Q: The target is a TP901-1 family phage major tail protein from Intestinibacter, possibly a single domain of it: MAETAVKDKVVRGVDLLLYAGEQAIGGQQNTSIKMQADTIDASSKDSGDWYINISGAKQWSADCDGVVYVSDAGYKAAQTAFLNSSEIKAVIKNKTGTISLEGEAYITELDLDAPYEDLVKYSMSLSGAGKLEDKSSASPQV

The starting minibinder is: HSNRKFSKAEALEILRLYMEDLTEFIDVIYNASEAELASLLKAMREVVAEEEAEAGDDEERLSTLMKMEFSTDLVAELLRRRRAARRARQQQ

Modelled complex:
């Protein structure tokens, strides 16, 4: 059996990582970000049979799930922010920083499965509380 | 149960479970003895160290390395908790 196969068979491309400020959320398995823009119909009787759309307001959201012990500092920070309805500074980046996006957000959903002893499977949703800034670097920063 | 020693290949298989079958990953580590967890942790740390040395700026390898580190941290914390619980029972 190929002993190095794990990195050859289970490498899933580039993962995004969620940070609350400088604090990584422990045990992340999947992190995703969604960016949306409304469209505004700018069609007129002179546009013929085609809709003419332009870009409207932008919004973003993120999701993160994983497994962690409840004592994890990043997890506790996220749980505290949810319970206090506090904004977090969300940093969503790949390991090298060639993708790095940040903005203020609220945690709008925090789901917990029953722990295996002290272990918690979590799922959280973030709603952007303003603009999403691109801090990406052109070159790897590791 | 058995007190087997974990190879680097077996540690890589545990990483595969963490990434692809979390329920089985959790079952495997929670059924492991304290000695087996210590052996697994040692093997996982060796794998992480080798990958840290070799990954460079390869984003796919660095992403996998982060998953290795997360899963290693879970095993380390489980072992720590098992040892603390055993010591607390011995003091009562």
């Amino acid at each position: 059996m190929a002993e190095t196969a794990v990195k050859d068979k289970v490498v899933r491309g580039v993962d995004l990582l969620l940070y609350a400020g400088e604090q990584a959320i422990g045990g992340q398995q999947n992190t995703s970000i969604k960016m949306q823009a409304d469209t505004i119909d700018a069609s007129s009787k002179d546009s013929g049979d085609w809709y003419i759309n332009i870009s409207g307001a932008k919004q973003w959201s993120a999701d993160c799930d994983g497994v962690v012990y409840v004592s994890d500092a990043g997890y506790k920070a996220a749980q505290t922010a949810f319970l206090n309805s506090s904004e977090i500074k969300a940093v969503i980046k790949n390991k090298t920083g060639t993708i790095s996006l940040e903005g203020e957000a609220y945690i709008t959903e925090l789901d917990l499965d029953a722990p295996y002893e002290d272990l918690v499977k979590y799922s959280m949703s973030l709603s952007g509380a303003g603009k999403l800034e691109d801090k990406s670097s052109a070159s790897p920063q590791v | 149960h058995s007190n087997r020693k974990f190879s680097k290949a077996e540690a890589l298989e545990i990483l595969r479970l963490y990434m692809e079958d979390l329920t089985e990953f959790i079952d495997v580590i929670y059924n492991a003895s304290e000695a087996e967890l210590a052996s697994l942790l040692k093997a996982m740390r060796e794998v992480v160290a080798e990958e840290e040395a070799e990954a460079g700026d390869d984003e796919e390898r660095l992403s996998t390395l982060m998953k290795m580190e997360f899963s290693t941290d879970l095993v380390a914390e489980l072992l720590r908790r098992r040892r603390a619980a055993r010591r607390a029972r011995q003091q009562q």

A: All structures and effects described here are computed predictions, not measurements.

Q: What happens with E20D and R81E?

A: The pair is predicted to impair binding. Shortening the acid at position 20, in helix 1, loses the salt bridge to target R12. In helix 4, E81 still lies against target Y69, but it puts a negative charge beside target D118, where arginine forms a salt bridge. The starting design remains the current lead.

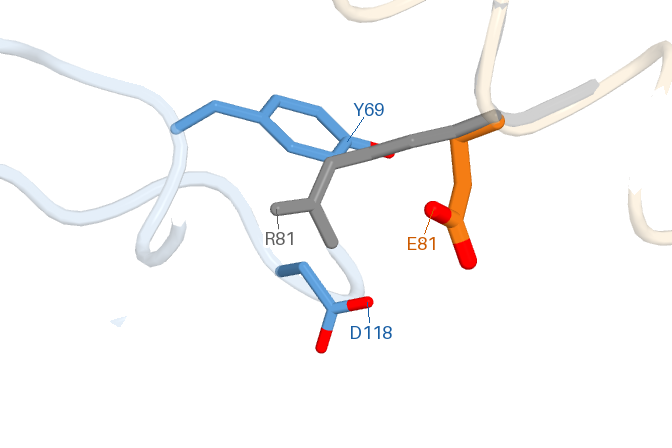
R81E is shown near target Y69 and D118, with the old side chain gray, the new one orange and target residues blue. In every panel, a dashed line is a polar contact in that particular model; the discussion ignores those that don't recur across predictions.

Q: How about L12V, E60K, F70R and E77V?

A: This is a far poorer predicted binder, with no reliable placement on the target. The original residues touch target V6, G13, the L17/G27/Q28 patch and Y69, respectively. Putting a charge in place of the F70 ring may be costly, but the mutations cannot be separated.

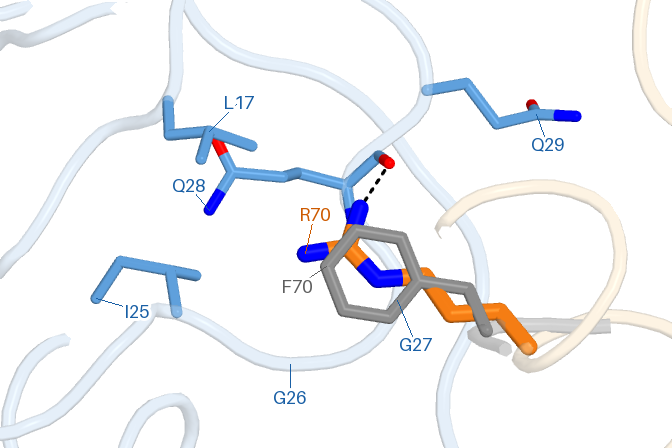
F70R is shown with target L17 and I25 through Q29.

Q: And E59R with F70Y?

A: Together they bring a large predicted loss. E59, in helix 4, hydrogen-bonds to the target's N94–T96 loop, including its backbone, whereas arginine only grazes the surface. Y70 keeps the phenylalanine's contacts and adds target G26, so position 59 is the likelier cause.

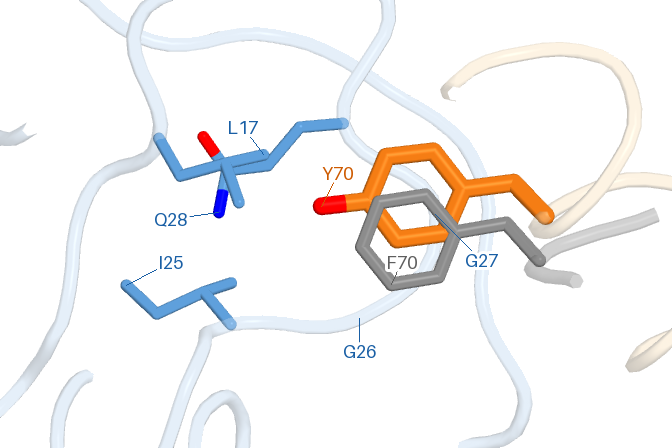
F70Y is shown with target L17 and I25 through Q28.

Q: What do D57E, T64L, M66V and F70Y do?

A: They are predicted to improve binding, and this variant becomes the current lead. The longer E57, in a binder loop, reaches target V142 as well as P140. In helix 4, V66 keeps target L17 and adds K95, while L64 gives up the contact with target V11. Y70 lies along target G26–Q28, where glycines leave backbone accessible to a flat ring. The credit cannot be divided, but tyrosine evidently can be accommodated here.

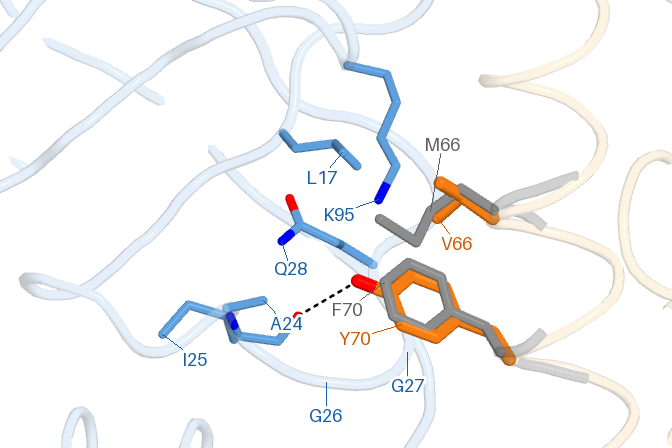
F70Y and M66V are shown with target L17, A24 through Q28, and K95.

Q: What about L22I and D73N?

A: The variant ranks better, so both mutations are carried forward. I22, in helix 2, keeps target Q29 and V67 but leaves K121, and binder I26 now meets target V67 too. The branched side chain may fit this strand surface more snugly. Position 73 has no lasting contact either way, although removing its charge could matter.

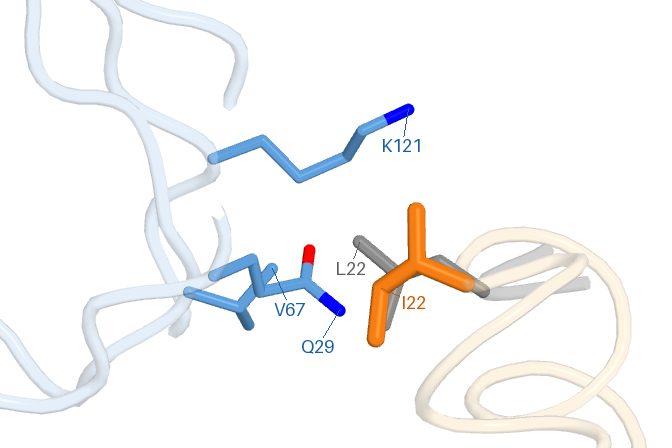
L22I is shown with target Q29, V67 and K121.

Q: How do I22T and G56Y fare?

A: They are predicted to be damaging. T22 hydrogen-bonds to target Q29 and still touches V67, but offers less nonpolar surface, which may explain the loss. Loop position 56 only brushes target V142 as either residue.

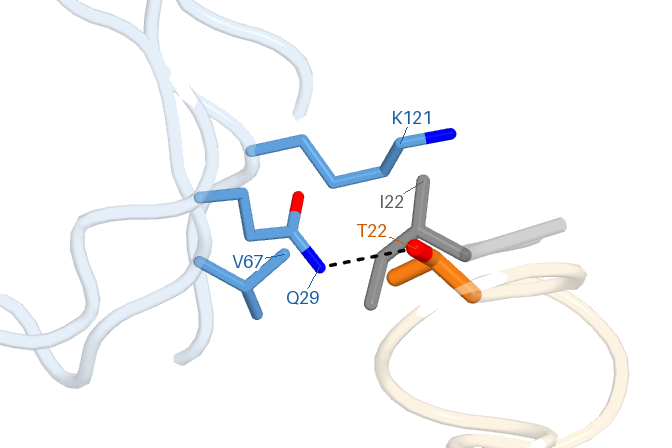
I22T is shown with target Q29, V67 and K121.

Q: What comes of T23D with E77G?

A: This is a predicted gain and becomes the current lead. In helix 2, D23 turns a hydrogen bond with target K121 into a salt bridge. G77 gives up side-chain packing against target Y69, which now hydrogen-bonds to the binder backbone at L74 and L78. Charge pairing, extra room for the tyrosine, or both could be responsible.

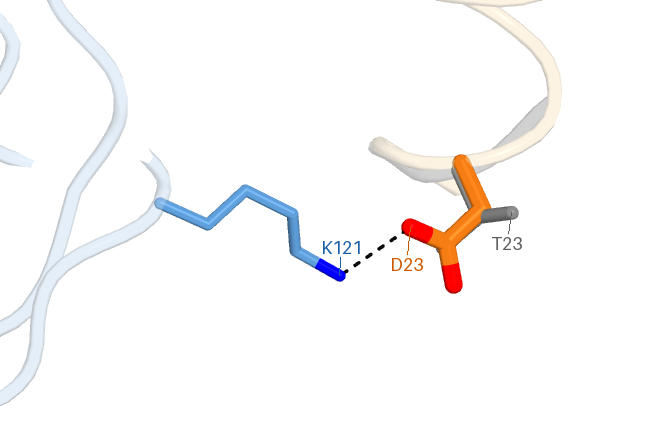
T23D is shown with target K121.

Q: What of E59L, K67Q, Y70Q and L74F, all in helix 4?

A: The variant ranks far worse, and the binder shifts on the target. L59 cannot make the side-chain hydrogen bonds to target K95 and T96, Q67 loses the salt bridge to target D15, and Q70 has little contact where the ring lay. F74 adds target L119, but the overall picture is of several anchors lost at once.

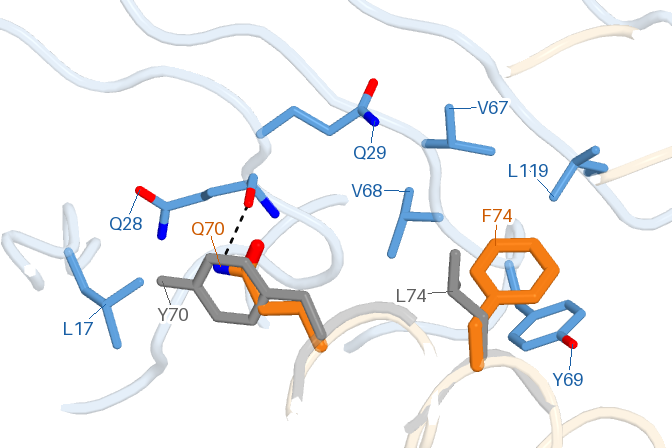
L74F and Y70Q are shown with target L17, Q28, Q29, V67 through Y69, and L119.

Q: And G77F with R81K?

A: These are predicted to impair binding. F77 packs against target Y69, while K81 keeps the salt bridge to target D118 but loses arginine's contact with Y69. Helix 2 also loses some packing. Charge alone may not suffice at 81, or bulk at 77 may disturb the fit.

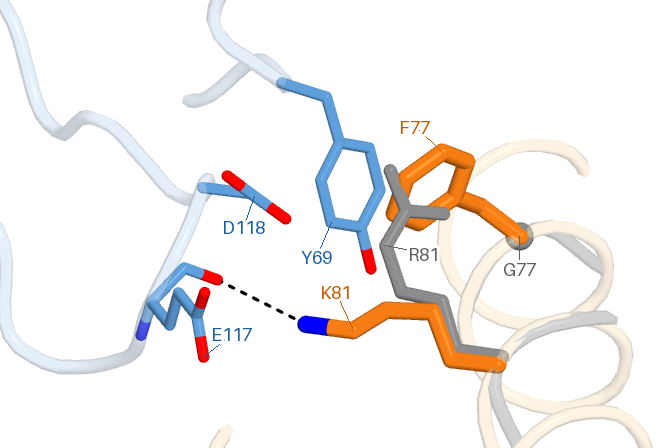
R81K and G77F are shown with target Y69, E117 and D118.

Q: What happens with E57Q and R81E?

A: The result is a poorer predicted binder. Q57 keeps target P140 but lets go of V142. E81 again faces target D118 with a like charge, and here loses Y69 too. Repulsion is a plausible factor in both variants carrying R81E.

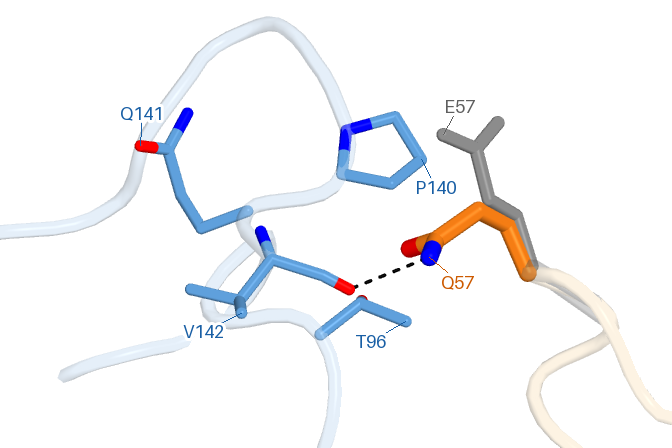
E57Q is shown with target T96 and P140 through V142.

Q: How about D27Y, L62F, Y70N and N73R?

A: The predicted loss is large. Y27, in helix 2, loses the aspartate's hydrogen bond to target Y116. F62 adds target T96, but binder E59 and V66 stop packing against target K95, perhaps displaced by the ring. N70 trades packing on target Q28 for a hydrogen bond to its backbone, and position 73 stays peripheral.

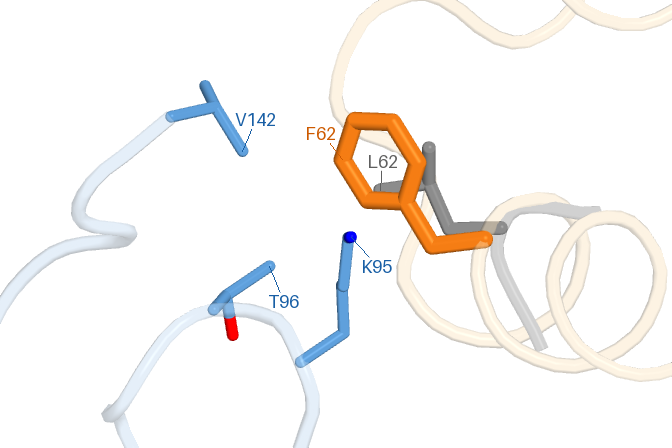
L62F is shown with target K95, T96 and V142.

Q: What do Y18S, E57Q, L62Y and S63K do?

A: They rank far worse, and the model finds no trustworthy arrangement. Serine removes the helix 1 ring that rests on target Q29, and E57Q alters a contact with target P140 and V142. Larger residues at 62 and 63 might crowd target K95 and D15, though that is conjecture.

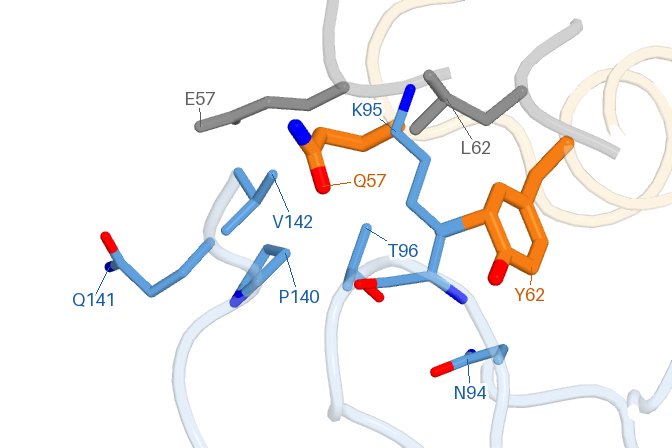
E57Q and L62Y are shown with target N94 through T96 and P140 through V142.

Q: And S63A with K67R?

A: The pair is predicted to be damaging. A63 still touches target D15. R67 keeps the salt bridge to D15 and hydrogen-bonds to the backbone of target Q28 and Q29, but it also approaches the positive target R12. That repulsion may outweigh the new bonds.

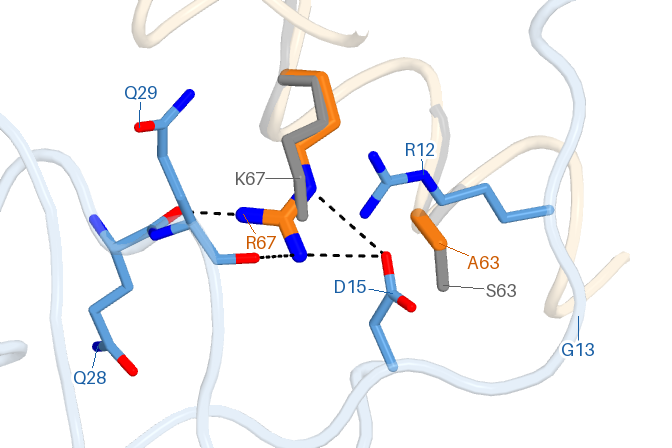
K67R and S63A are shown with target R12, G13, D15, Q28 and Q29.

Q: What about I22Q and E57D?

A: This is a much poorer predicted binder. Q22 hydrogen-bonds to target Q29 and touches V67 and K121, while the shorter D57 no longer reaches target V142. As with threonine, a polar group at 22 may be ill suited beside target V67, despite the added contacts.

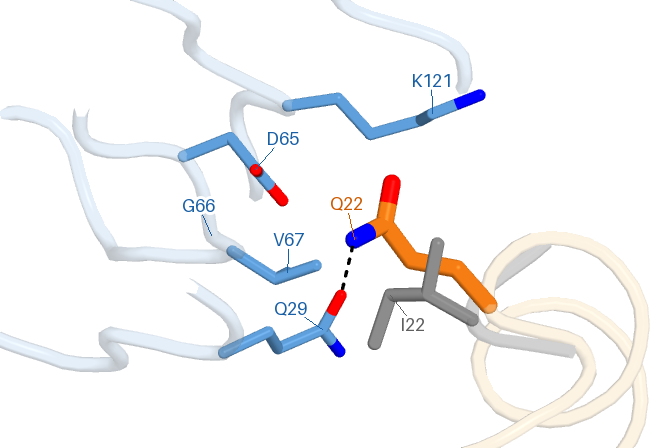
I22Q is shown with target Q29, D65 through V67, and K121.

Q: How do Y30G and L74P fare?

A: They are predicted to impair binding severely. Glycine removes the helix 2 ring that covers target Y116 and L119. P74 keeps target V67 but loses both the packing and the backbone hydrogen bond with Y69. Either substitution could also destabilize its helix.

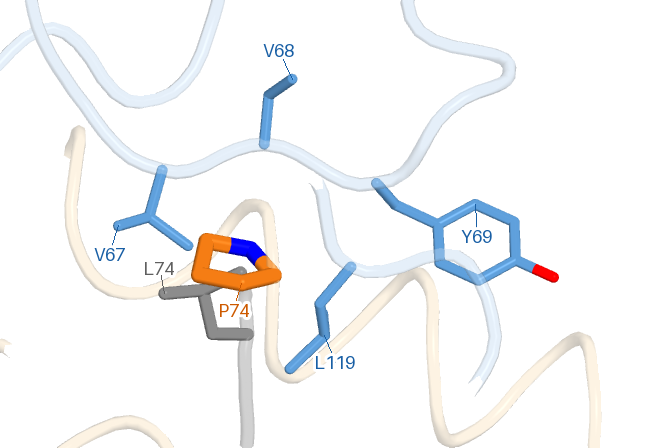
L74P is shown with target V67 through Y69 and L119.

Q: What comes of D27N with L74D?

A: They bring a large predicted loss. N27 fails to keep the hydrogen bond to target Y116. D74 leaves target V67 and Y69 and sits against L119, placing a charge on a nonpolar patch, which is probably expensive.

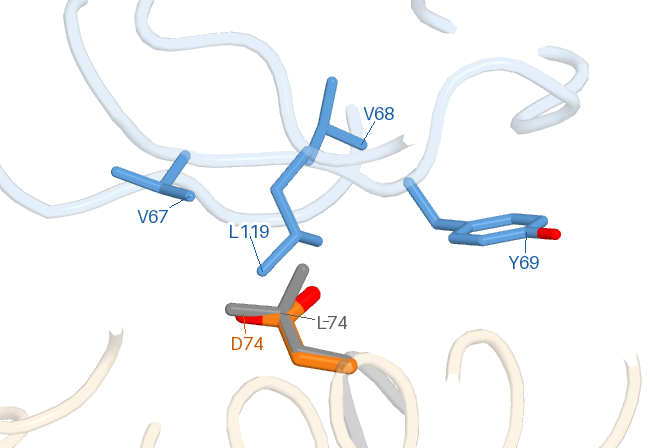
L74D is shown with target V67 through Y69 and L119.

Q: And D23A, E57P, E59I and G77L?

A: The variant ranks far worse and cannot be placed with confidence. Alanine cannot pair with target K121, nor can isoleucine supply glutamate's hydrogen bonds to target K95 and T96. Proline constrains the loop beside target P140, and leucine adds bulk near target Y69. Any of these could contribute.

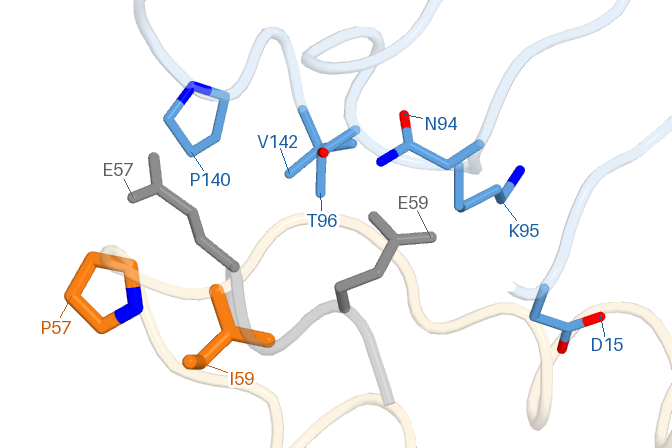
E59I and E57P are laid onto the earlier design's pose, with target D15, N94 through T96, P140 and V142.

Q: What happens with Y18K, I26L, E59R and L62M?

A: They are predicted to be very damaging, and the binder moves. K18 preserves the contacts with target Q29, but L26 loses target K121, and both M62 and binder E57 lose target V142. R59 touches target T96 and V142 without glutamate's hydrogen bonds, again suggesting that this loop favors an acceptor.

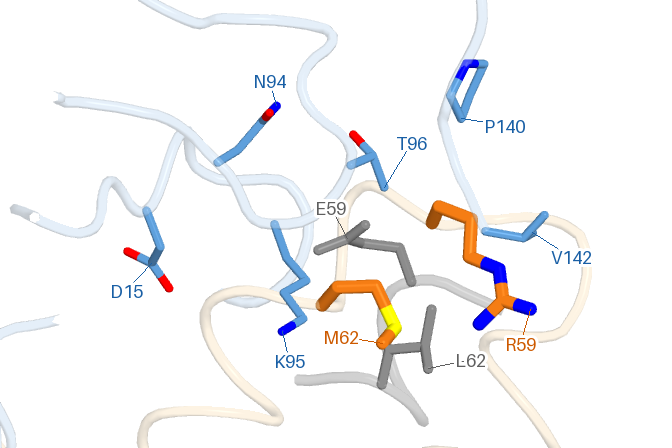
E59R and L62M are shown with target D15, N94 through T96, P140 and V142.

Q: What about L62M with L74F?

A: The pair ranks far worse. M62 keeps target K95 but loses V142. F74 retains leucine's contacts and adds target L119, while binder Y30 loses L119 and binder D27 loses its bond to target Y116. The larger ring may be nudging helix 2 aside.

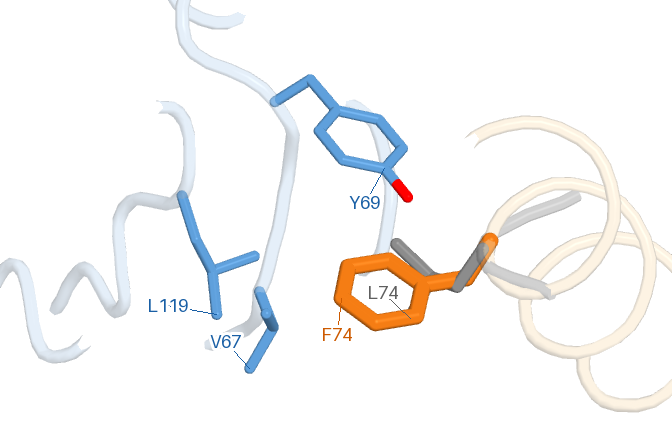
L74F is shown with target V67, Y69 and L119.

Q: Which design is best overall?

A: It is the current lead, a far better predicted binder than the start, with a confidently modelled interface. It carries L22I, T23D, D57E, T64L, M66V, F70Y, D73N and E77G: HSNRKFSKAEALEILRLYMEDIDEFIDVIYNASEAELASLLKAMREVVAEEEAEAGEDEERLSLLVKMEYSTNLVAGLLRRRRAARRARQQQ

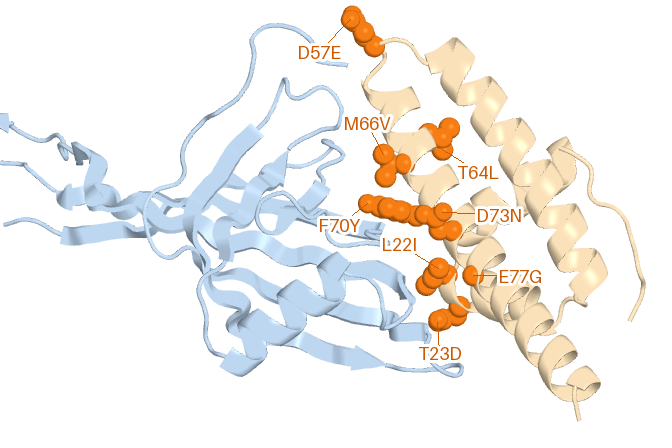
The whole final complex is shown with the target pale blue, the binder pale orange and the side chains that differ from the start as orange spheres.

Q: What does this target want from a binder?

A: The predictions favor closely fitted nonpolar residues on helices 2 and 4, though every variant combines mutations, so individual preferences are inferred. Binder I22 and L74 cover target V67, and binder I26 and Y30 cover target Y116 and L119. A ring at 70 lies on target G27 and Q28, Y18 rests on target Q29, and L62 and V66 meet target K95.

Around these, the predictions favor specific polar partners: E59 for the target's K95–T96 backbone, D23 for target K121, D27 for target Y116, K67 for target D15 and R81 for target D118. Glutamate at 57 reaches target V142, and glycine at 77 appears to leave room for target Y69.

They disfavor replacing E59, L62 or L74, putting polar residues at 22, adding bulk at 77, and bringing like charges near target D118 or R12. An extra contact is no assurance of a predicted gain, especially when it comes at a neighbor's expense.